The target is an MPN domain-containing protein from Paenibacillus, and the binder is a 71-residue minibinder.

Target: MNRLQIRIHRQAWSEMLGHCLEAMPREACGLLFGYLSAAGIPVALNYVPIANAAANPLHSFELHPQELVRALYAAGGKHELIGIVHSHPRSAPYPSDRDLATLWHTTPSHWIVSLRDPSLPAVKAFAFRKRQQEHSSLEAISYDIIME

Starting binder: DEEIKEQLREIIKYFVEDFREDLKGKTDDQMVEIFGYYLRFMQGFDPDEVEEFKKYLDDDEMEEMRELLNQ

Backbone model:
């Protein structure tokens, strides 16, 4: 099983945080697009904000279906989906039981931006690991913020 | 398999209802690409399952999709 690591461009990082802060007190969500390096390491180049279509956006997120599909189509053939992002305006950057029930097991990464302290956002990244003999499990992964 | 095609036809109805304006003016290949994203990200199928469903999109399913678009 390979150790997961991801790189994210500082511009995408800043746009992700800015979007999450602007949406407070609502949960924000969006997408990270990029490419796989020659070594197979995902690199997130840009962040695309997606409207939160959840019925209760203070406590949950749902990527707006049409915005999601349009963003994926626009990126197709050029960039890959690197991750799905959502924010926790009032809680730690760890998946809740609700998050675990709704997160996509096939996405390369999931990013949670905690704004419990808006002056010091805390960001964690996760991936589901598919195992032959077990259910998928959500595991923390490391990331580096790069300038490229 | 007829069970898979019946499931697919039901999914196609919801897909067209949700994405009618996005599908207008698209080629069949473009519609299949958009449908693949719908299957994977809105219906929750993994990539292998999506490719399997795409194999069952023959001329009949594509014609149904276009007929639904004209409603």
């Amino acid at each position: 099983m390979n150790r997961l690591q991801i790189r994210i461009h500082r511009q995408a990082w800043s746009e992700m945080l800015g979007h999450c802060l602007e949406a407070m007190p609502r949960e924000a969500c969006g997408l990270l697009f990029g490419y796989l390096s020659a070594a197979g390491i995902p690199v997130a180049l840009n962040y695309v904000p997606i409207a939160n279509a959840a019925a209760n956006p203070l406590h949950s997120f749902e990527l707006h279906p049409q915005e999601l599909v349009r963003a994926l189509y626009a990126a197709g053939g050029k960039h890959e989906l690197i991750g799905i992002v959502h924010s926790h305006p009032r809680s730690a950057p760890y998946p809740s039981d609700r998050d675990l029930a709704t997160l996509w097991h096939t996405t390369p990464s999931h990013w949670i931006v905690s704004l419990r302290d808006p002056s010091l956002p805390a960001v964690k990244a996760f991936a589901f690991r598919k195992r032959q003999q077990e259910h998928s499990s959500l595991e923390a992964i490391s990331y580096d913020i790069i300038m490229e | 398999d007829e069970e898979i095609k019946e499931q697919l036809r039901e999914i196609i109805k919801y897909f067209v209802e949700d994405f009618r304006e996005d599908l207008k003016g698209k080629t069949d290949d473009q519609m299949v690409e958009i449908f693949g994203y719908y299957l994977r990200f809105m219906q929750g199928f993994d990539p292998d399952e999506v490719e399997e469903f795409k194999k069952y999109l023959d001329d009949d399913e594509m014609e149904e999709m276009r007929e639904l678009l004209n409603q």

Every binding effect described here is a computer prediction, as are the structures; none of it has been measured in a laboratory.

## Mutant 1: E33R/R40M/D46I

Three mutations go into the starting binder. E33 and R40 sit on its second helix and D46 in the loop that follows. The starting binder has no reliable modelled placement on the target, so no contacts can be assigned to the old residues.

Predicted scoring of E33R/R40M/D46I against the target places it below the running best, which remains the starting binder. The mutant has no trustworthy placement either, so the contacts cannot explain the drop. The mutations change charge at all three positions, and their effects cannot be separated.

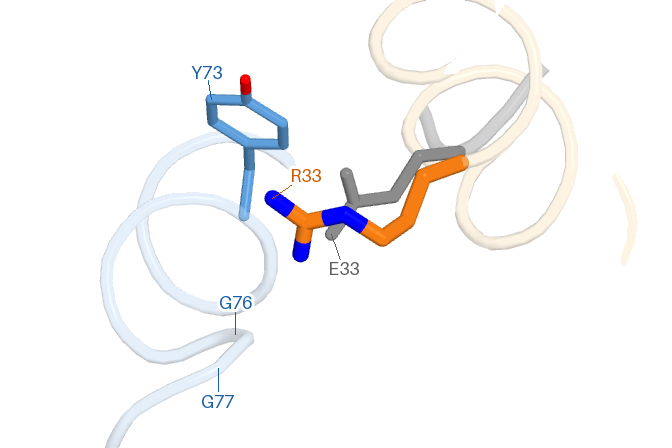
Close-up of E33R, with the old side chain in gray, the new one in orange and the target's Y73, G76 and G77 in blue. These views use one predicted model apiece and draw its polar contacts as dashes; the text goes by what most predictions agree on, which may be fewer bonds.

## Mutant 2: Y37R

Y37 lies in the middle of the binder's second helix. Here it is changed alone, from a large aromatic side chain to a long, positively charged one. What the tyrosine touches is still unknown.

Relative to the running best, Y37R is predicted to make the interaction with the target weaker, and the starting binder is kept. The model still finds no dependable placement. A charged side chain may be a poor fit if this part of the helix faces a greasy surface, but no contacts are available to confirm that.

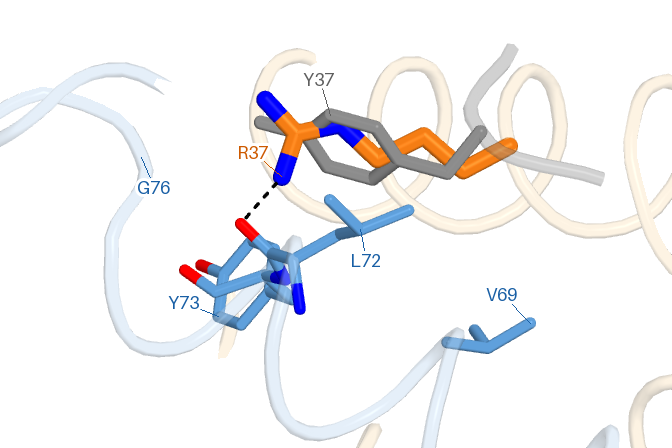
Close-up of Y37R, with the target's V69, L72, Y73 and G76.

## Mutant 3: Y37L/Y38F

This mutant returns to Y37 and also changes its neighbor. Y37L swaps an aromatic ring for a smaller, branched greasy side chain, while Y38F keeps the ring and drops its hydroxyl. Neither tyrosine has an assignable contact beforehand.

With Y37L/Y38F, the predicted association of this binder with the target seems to improve greatly, and the mutant becomes the running best. There is now a believable modelled interface. L37 nestles against the target's V69, L72 and Y73, and F38 just grazes V69. Two less polar side chains probably suit this largely nonpolar patch, though the pair was changed together and the credit cannot be divided.

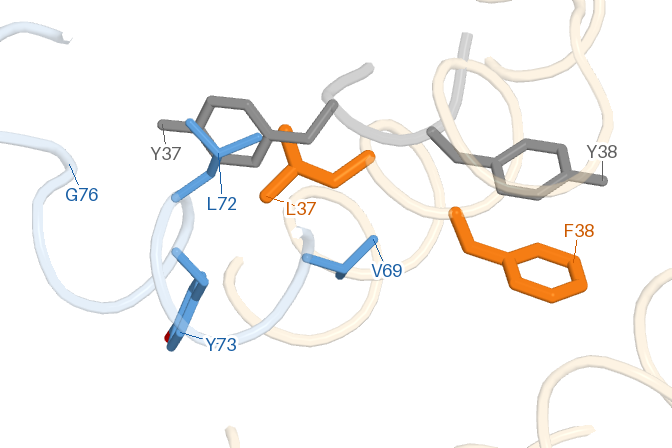
Close-up of Y37L/Y38F, with the target's V69, L72, Y73 and G76.

## Mutant 4: R40W/M42F

Both mutations bring aromatic rings to the later part of helix 2. In the running best, R40 makes no lasting contact with the target, while M42 rests against the target's P65, Q66 and V69.

Binding of the target by this binder after R40W/M42F is predicted to deteriorate badly, so the mutant is dropped. The modelled interface is lost, leaving no new contacts to read. One possibility is that the added bulk does not fit where the flexible methionine did, but the two mutations are not separated.

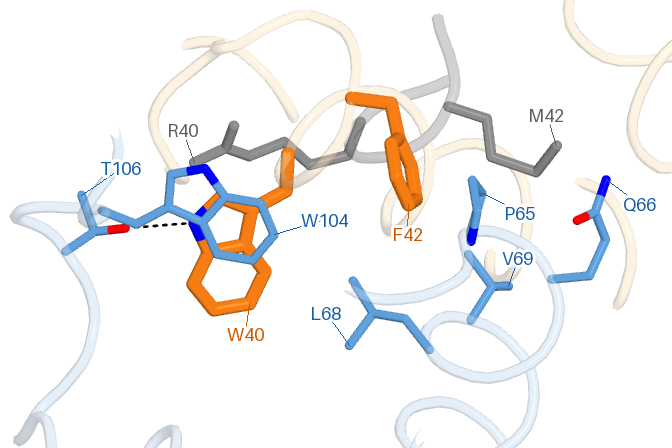
Close-up of R40W/M42F, with the target's P65, Q66, L68, V69, W104 and T106.

## Mutant 5: I34V

I34 is on helix 2, one turn before F38, and leans on the target's Y73. Valine is also branched and greasy, only one carbon shorter.

Predicted scoring of I34V against the target places it far below the running best, which is unchanged. The mutant no longer has a reliable placement. Losing a little greasy surface beside Y73 could contribute, but so small a trim does not readily account for so large a fall.

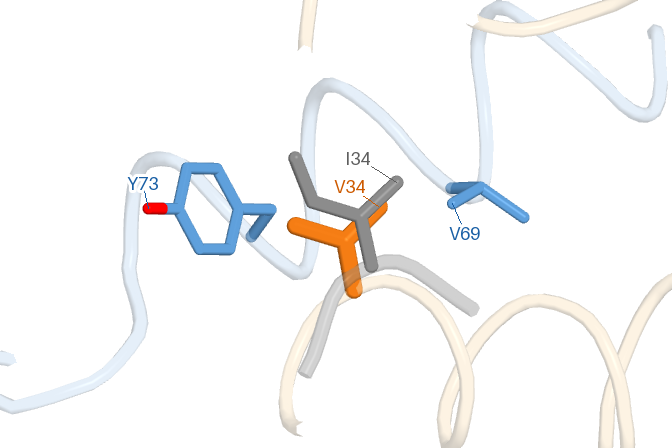
Close-up of I34V, with the target's V69 and Y73.

## Mutant 6: K26F

K26 sits in the loop between helices 1 and 2, where its side chain lies against the target's Y73. The mutation replaces a long, flexible, positively charged chain with a rigid aromatic ring.

Relative to the running best, K26F is predicted to make the interaction with the target much weaker, and it is not carried forward. No dependable interface remains. Two aromatic rings might have been expected to pair well, so the result suggests that the lysine's flexibility or charge matters here, without showing which.

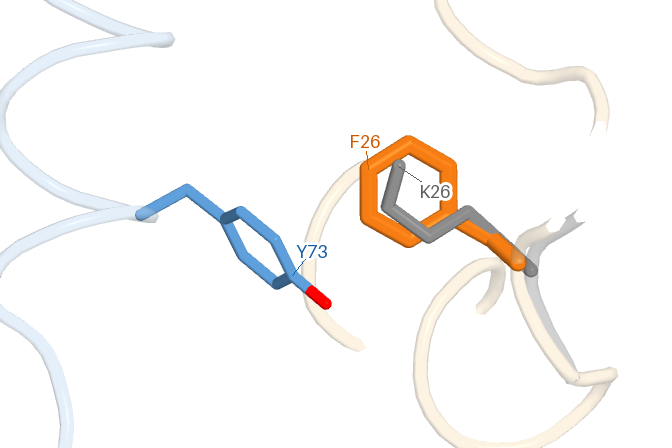
Close-up of K26F laid onto the earlier design's pose, with the target's Y73.

## Mutant 7: F19V/E33F/F41I

This mutant changes three contact residues. F19, on helix 1, presses against the target's Q66 and V69. E33, on helix 2, touches Y73, and F41, two turns further along, meets L68, L72 and W104.

With F19V/E33F/F41I, the predicted association of this binder with the target seems to deteriorate sharply, and the running best stands. The mutant's placement cannot be trusted. Two aromatic rings are lost where the binder meets the target's greasy residues, which may outweigh the one gained at 33, but no single mutation can be blamed.

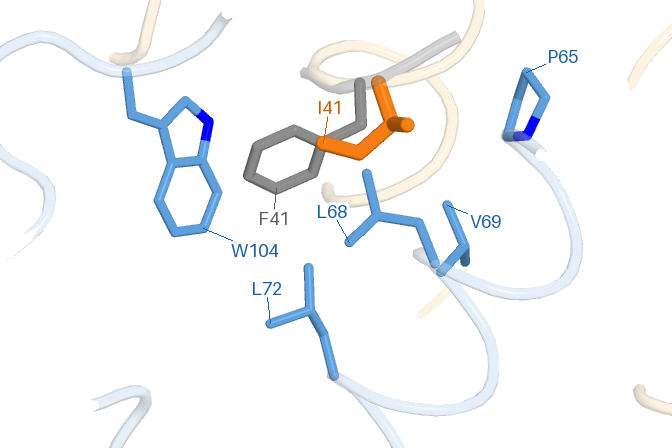
Close-up of F41I laid onto the earlier design's pose, with the target's P65, L68, V69, L72 and W104.

## Mutant 8: F19E/E33A

The same two positions, 19 and 33, change again. F19 still covers the target's Q66 and V69, and E33 still lies by Y73. One mutation adds a negative charge on helix 1; the other removes one from helix 2.

Binding of the target by this binder after F19E/E33A is predicted to deteriorate severely, and the mutant is set aside. The interface is again unresolved. A charged glutamate is an unlikely partner for V69, which makes F19E a plausible contributor, though E33A may matter too.

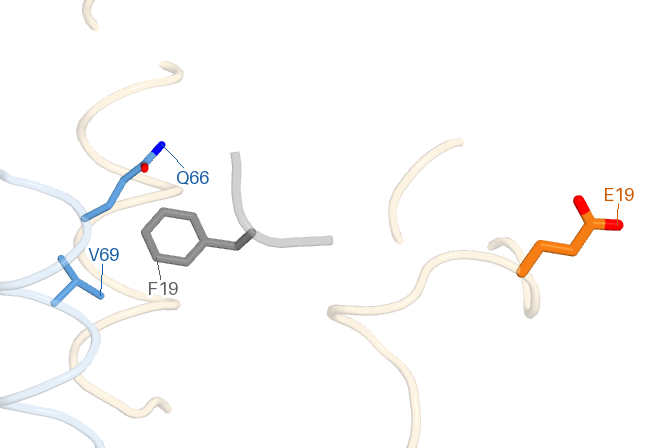
Close-up of F19E laid onto the earlier design's pose, with the target's Q66 and V69.

## Mutant 9: D22K/L37E/F41Y

On helix 1, D22 forms a salt bridge with the target's R70, and D22K reverses its charge. On helix 2, L37E puts a charge where leucine meets V69, L72 and Y73, and F41Y adds a hydroxyl to the ring beside L68, L72 and W104.

Predicted scoring of D22K/L37E/F41Y against the target places it far below the running best, which is retained. No credible placement survives. Lysine would repel R70, and glutamate is poorly matched to V69 and L72, so either could do harm; the combination does not tell them apart.

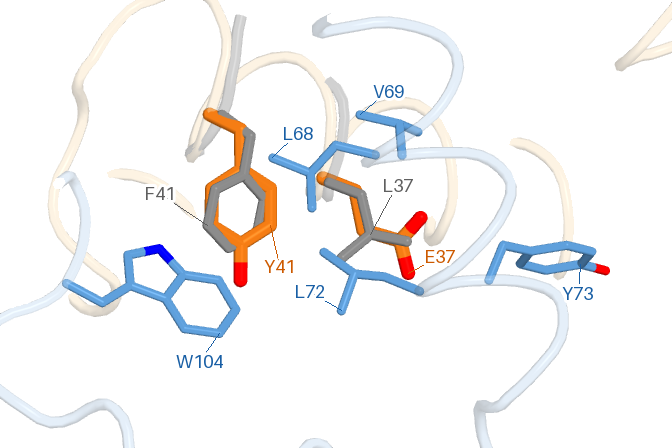
Close-up of L37E/F41Y laid onto the earlier design's pose, with the target's L68, V69, L72, Y73 and W104.

## Mutant 10: K26I/L37F/R40M

All three mutations introduce uncharged, greasy side chains. K26 lies along the target's Y73, L37 fills in against V69, L72 and Y73, and R40 has no stable partner.

Relative to the running best, K26I/L37F/R40M is predicted to make the interaction with the target much weaker, and the running best does not change. The modelled interface disappears. Greasiness alone is evidently not enough; the phenylalanine may be too bulky for leucine's place, or the loss of K26 may be what counts.

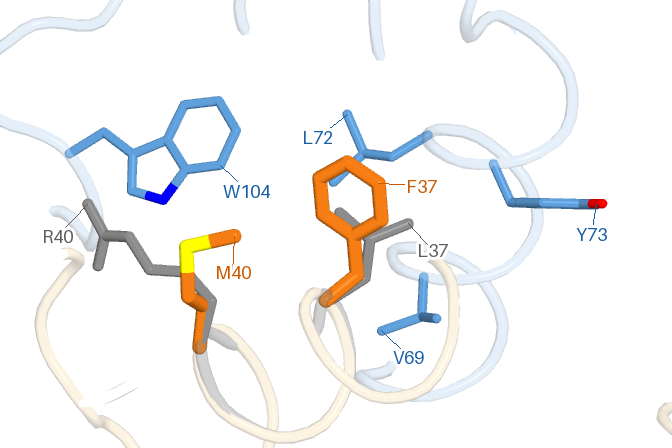
Close-up of L37F/R40M laid onto the earlier design's pose, with the target's V69, L72, Y73 and W104.

## Mutant 11: M42V

M42, near the end of helix 2, touches the target's P65, Q66 and V69. Here it is changed alone, to a shorter, branched side chain.

With M42V, the predicted association of this binder with the target seems to improve greatly, and the mutant becomes the running best. V42 itself keeps only P65. Elsewhere, F19 now also reaches P65, and Q30 contacts Y73 and hydrogen-bonds to it, while D22 loses R70 and L37 loses V69. The smaller valine may leave room for F19 at P65, so the gain seems to come from rearrangement rather than from more contact at 42.

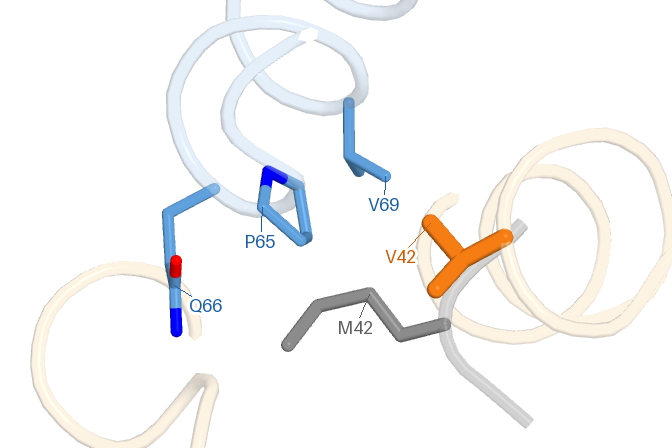
Close-up of M42V, with the target's P65, Q66 and V69.

## Mutant 12: D18V/F19M/Y56L

D18 and F19 are neighbors on helix 1. D18 reaches the target's Q66 through a backbone hydrogen bond, and F19 covers P65, Q66 and V69. Y56, on helix 3, has no lasting contact with the target.

Binding of the target by this binder after D18V/F19M/Y56L is predicted to improve, and the mutant is carried forward. V18 now sits against P65 and Q66, while M19 keeps Q66 and V69 but gives up P65. D22 regains R70 and hydrogen-bonds to Q66, and F38 settles on V69. An uncharged valine probably suits P65 better than aspartate does, but the three mutations share the credit.

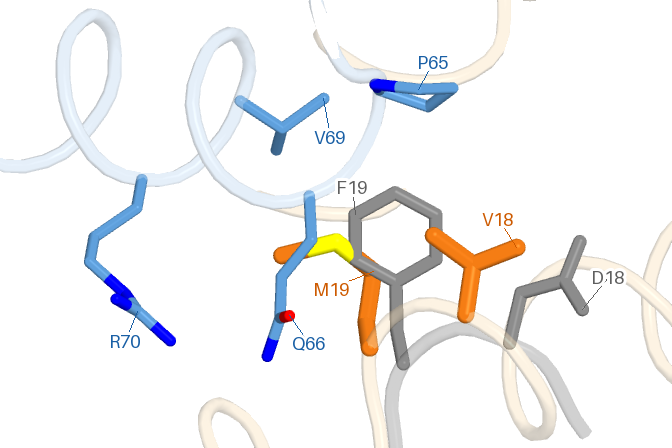
Close-up of D18V/F19M, with the target's P65, Q66, V69 and R70.

## Mutant 13: K26D

K26 is tested alone once more. In the running best it still lies against the target's Y73, and aspartate is both shorter and oppositely charged.

Predicted scoring of K26D against the target places it far below the running best, which is kept. This time the interface can be read: D26 has no stable contact, while D22 adds contact with Q66 and a backbone hydrogen bond to R70. Those gains do not compensate, perhaps because aspartate is too short to cover Y73 as lysine does.

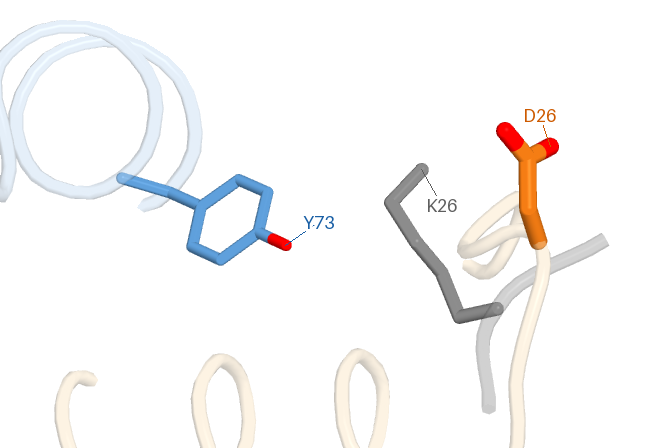
Close-up of K26D, with the target's Y73.

## Mutant 14: E21W/E33Q/F41Y

E21, on helix 1, has only a marginal contact with the target's Q66. E33 lies by Y73, and F41 fits against L72 and W104. The mutations add one large ring, remove one charge and add one hydroxyl.

Relative to the running best, E21W/E33Q/F41Y is predicted to make the interaction with the target neither stronger nor weaker, and the running best is left as it was. W21 finds no steady partner, Q33 keeps Y73, and Y41 holds L72 while trading W104 for L81. Glutamine is close to glutamate in size, which may be why the Y73 contact persists.

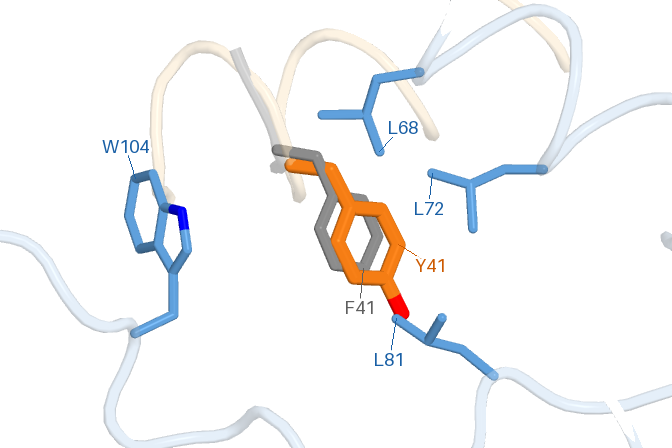
Close-up of F41Y, with the target's L68, L72, L81 and W104.

## Mutant 15: M19F/Q30Y/E33W

Three aromatic residues come in together. M19 covers the target's Q66 and V69, Q30 lightly brushes Y73, and E33 rests on Y73.

With M19F/Q30Y/E33W, the predicted association of this binder with the target seems to deteriorate sharply, and the mutant is not kept. F19 gains P65, and Y30 and W33 both touch Y73, yet V18 loses P65, D22 loses R70 and K26 loses Y73. The new rings may crowd out established contacts, since more aromatic surface does not bring a better prediction.

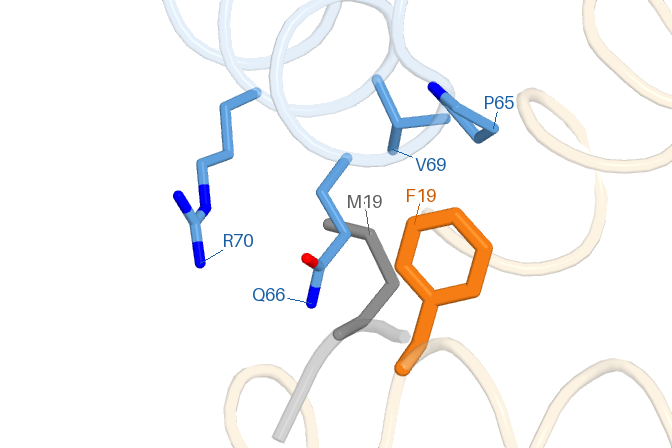
Close-up of M19F, with the target's P65, Q66, V69 and R70.

## Mutant 16: D22E/R40K

Both mutations preserve charge. D22 has a salt bridge with the target's R70 and a hydrogen bond to Q66; R40 has only a fleeting contact with T106.

Binding of the target by this binder after D22E/R40K is predicted to deteriorate, and the running best holds. E22 keeps R70 but loses the hydrogen bond to Q66, and K40 has no stable contact. The longer glutamate seems less able to serve both partners, although R40K may also play a part.

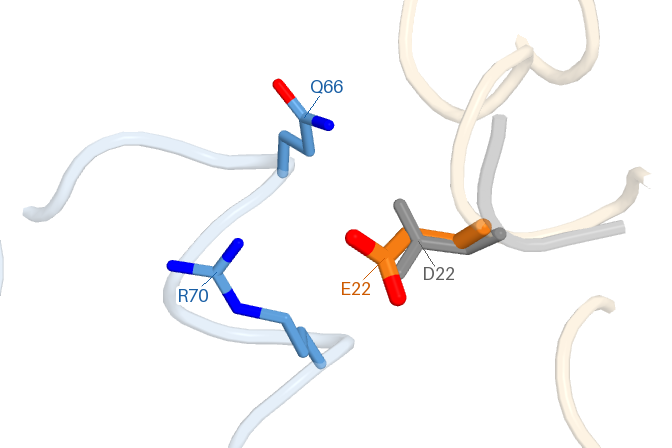
Close-up of D22E, with the target's Q66 and R70.

## Mutant 17: M19F/F38L

M19 lies over the target's Q66 and V69, and F38 sits on V69. One mutation adds a ring on helix 1, and the other removes one from helix 2.

Predicted scoring of M19F/F38L against the target places it far below the running best, which is unchanged. F19 reaches P65 as well as Q66 and V69, but V18 loses P65, L38 has only a faint contact with V69, and L37 picks V69 up. Bulkier F19 may displace V18, and smaller L38 covers V69 less well; the two effects are not separated.

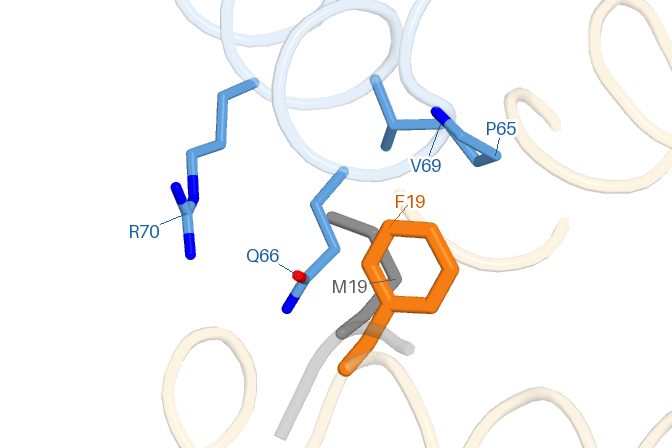
Close-up of M19F, with the target's P65, Q66, V69 and R70.

## The overall best

The best design is the mutant carrying D18V/F19M/Y56L on top of Y37L/Y38F and M42V. It is predicted to bind far better than the starting binder, with a confident modelled interface.

Final binder: DEEIKEQLREIIKYFVEVMREDLKGKTDDQMVEIFGLFLRFVQGFDPDEVEEFKKLLDDDEMEEMRELLNQ

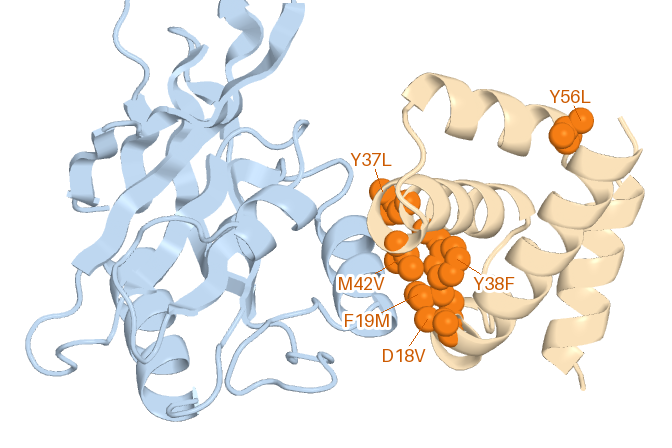
The whole final complex, with the target in pale blue, the binder in pale orange and the side chains that differ from the start as orange spheres.

## What this target wants from a binder

The predictions favor two binder helices and their connecting loop gripping the target helix that carries P65 to Y73, with F41 reaching over to W104.

On helix 2, they favor compact greasy side chains at 34, 37 and 42. Isoleucine at 34 is the firmest choice, since even valine alone fares far worse. Leucine at 37 looks better than a charged residue, and valine at 42 clearly beats methionine. An aromatic ring suits 38 and 41: phenylalanine serves at both, and tyrosine at 41 is tolerated in one mutant, though not in another that carried two charge changes.

On helix 1, valine at 18 and methionine at 19 work together beside P65, Q66 and V69. Phenylalanine at 19 served earlier backgrounds, but both mutants that restore it next to V18 fare far worse, each with other mutations present. Aspartate at 22 is favored for pairing with R70 and Q66.

Beside Y73, lysine at 26 is strongly favored, as phenylalanine and aspartate each fail there alone. Glutamate at 33 is a sound choice, and glutamine appears tolerable.

The things to avoid are charge against V69 and L72, a positive charge facing R70, and extra bulk added merely to gain contact. The best-supported lesson is M42V: a smaller side chain with fewer contacts of its own can still improve the predicted interface as a whole.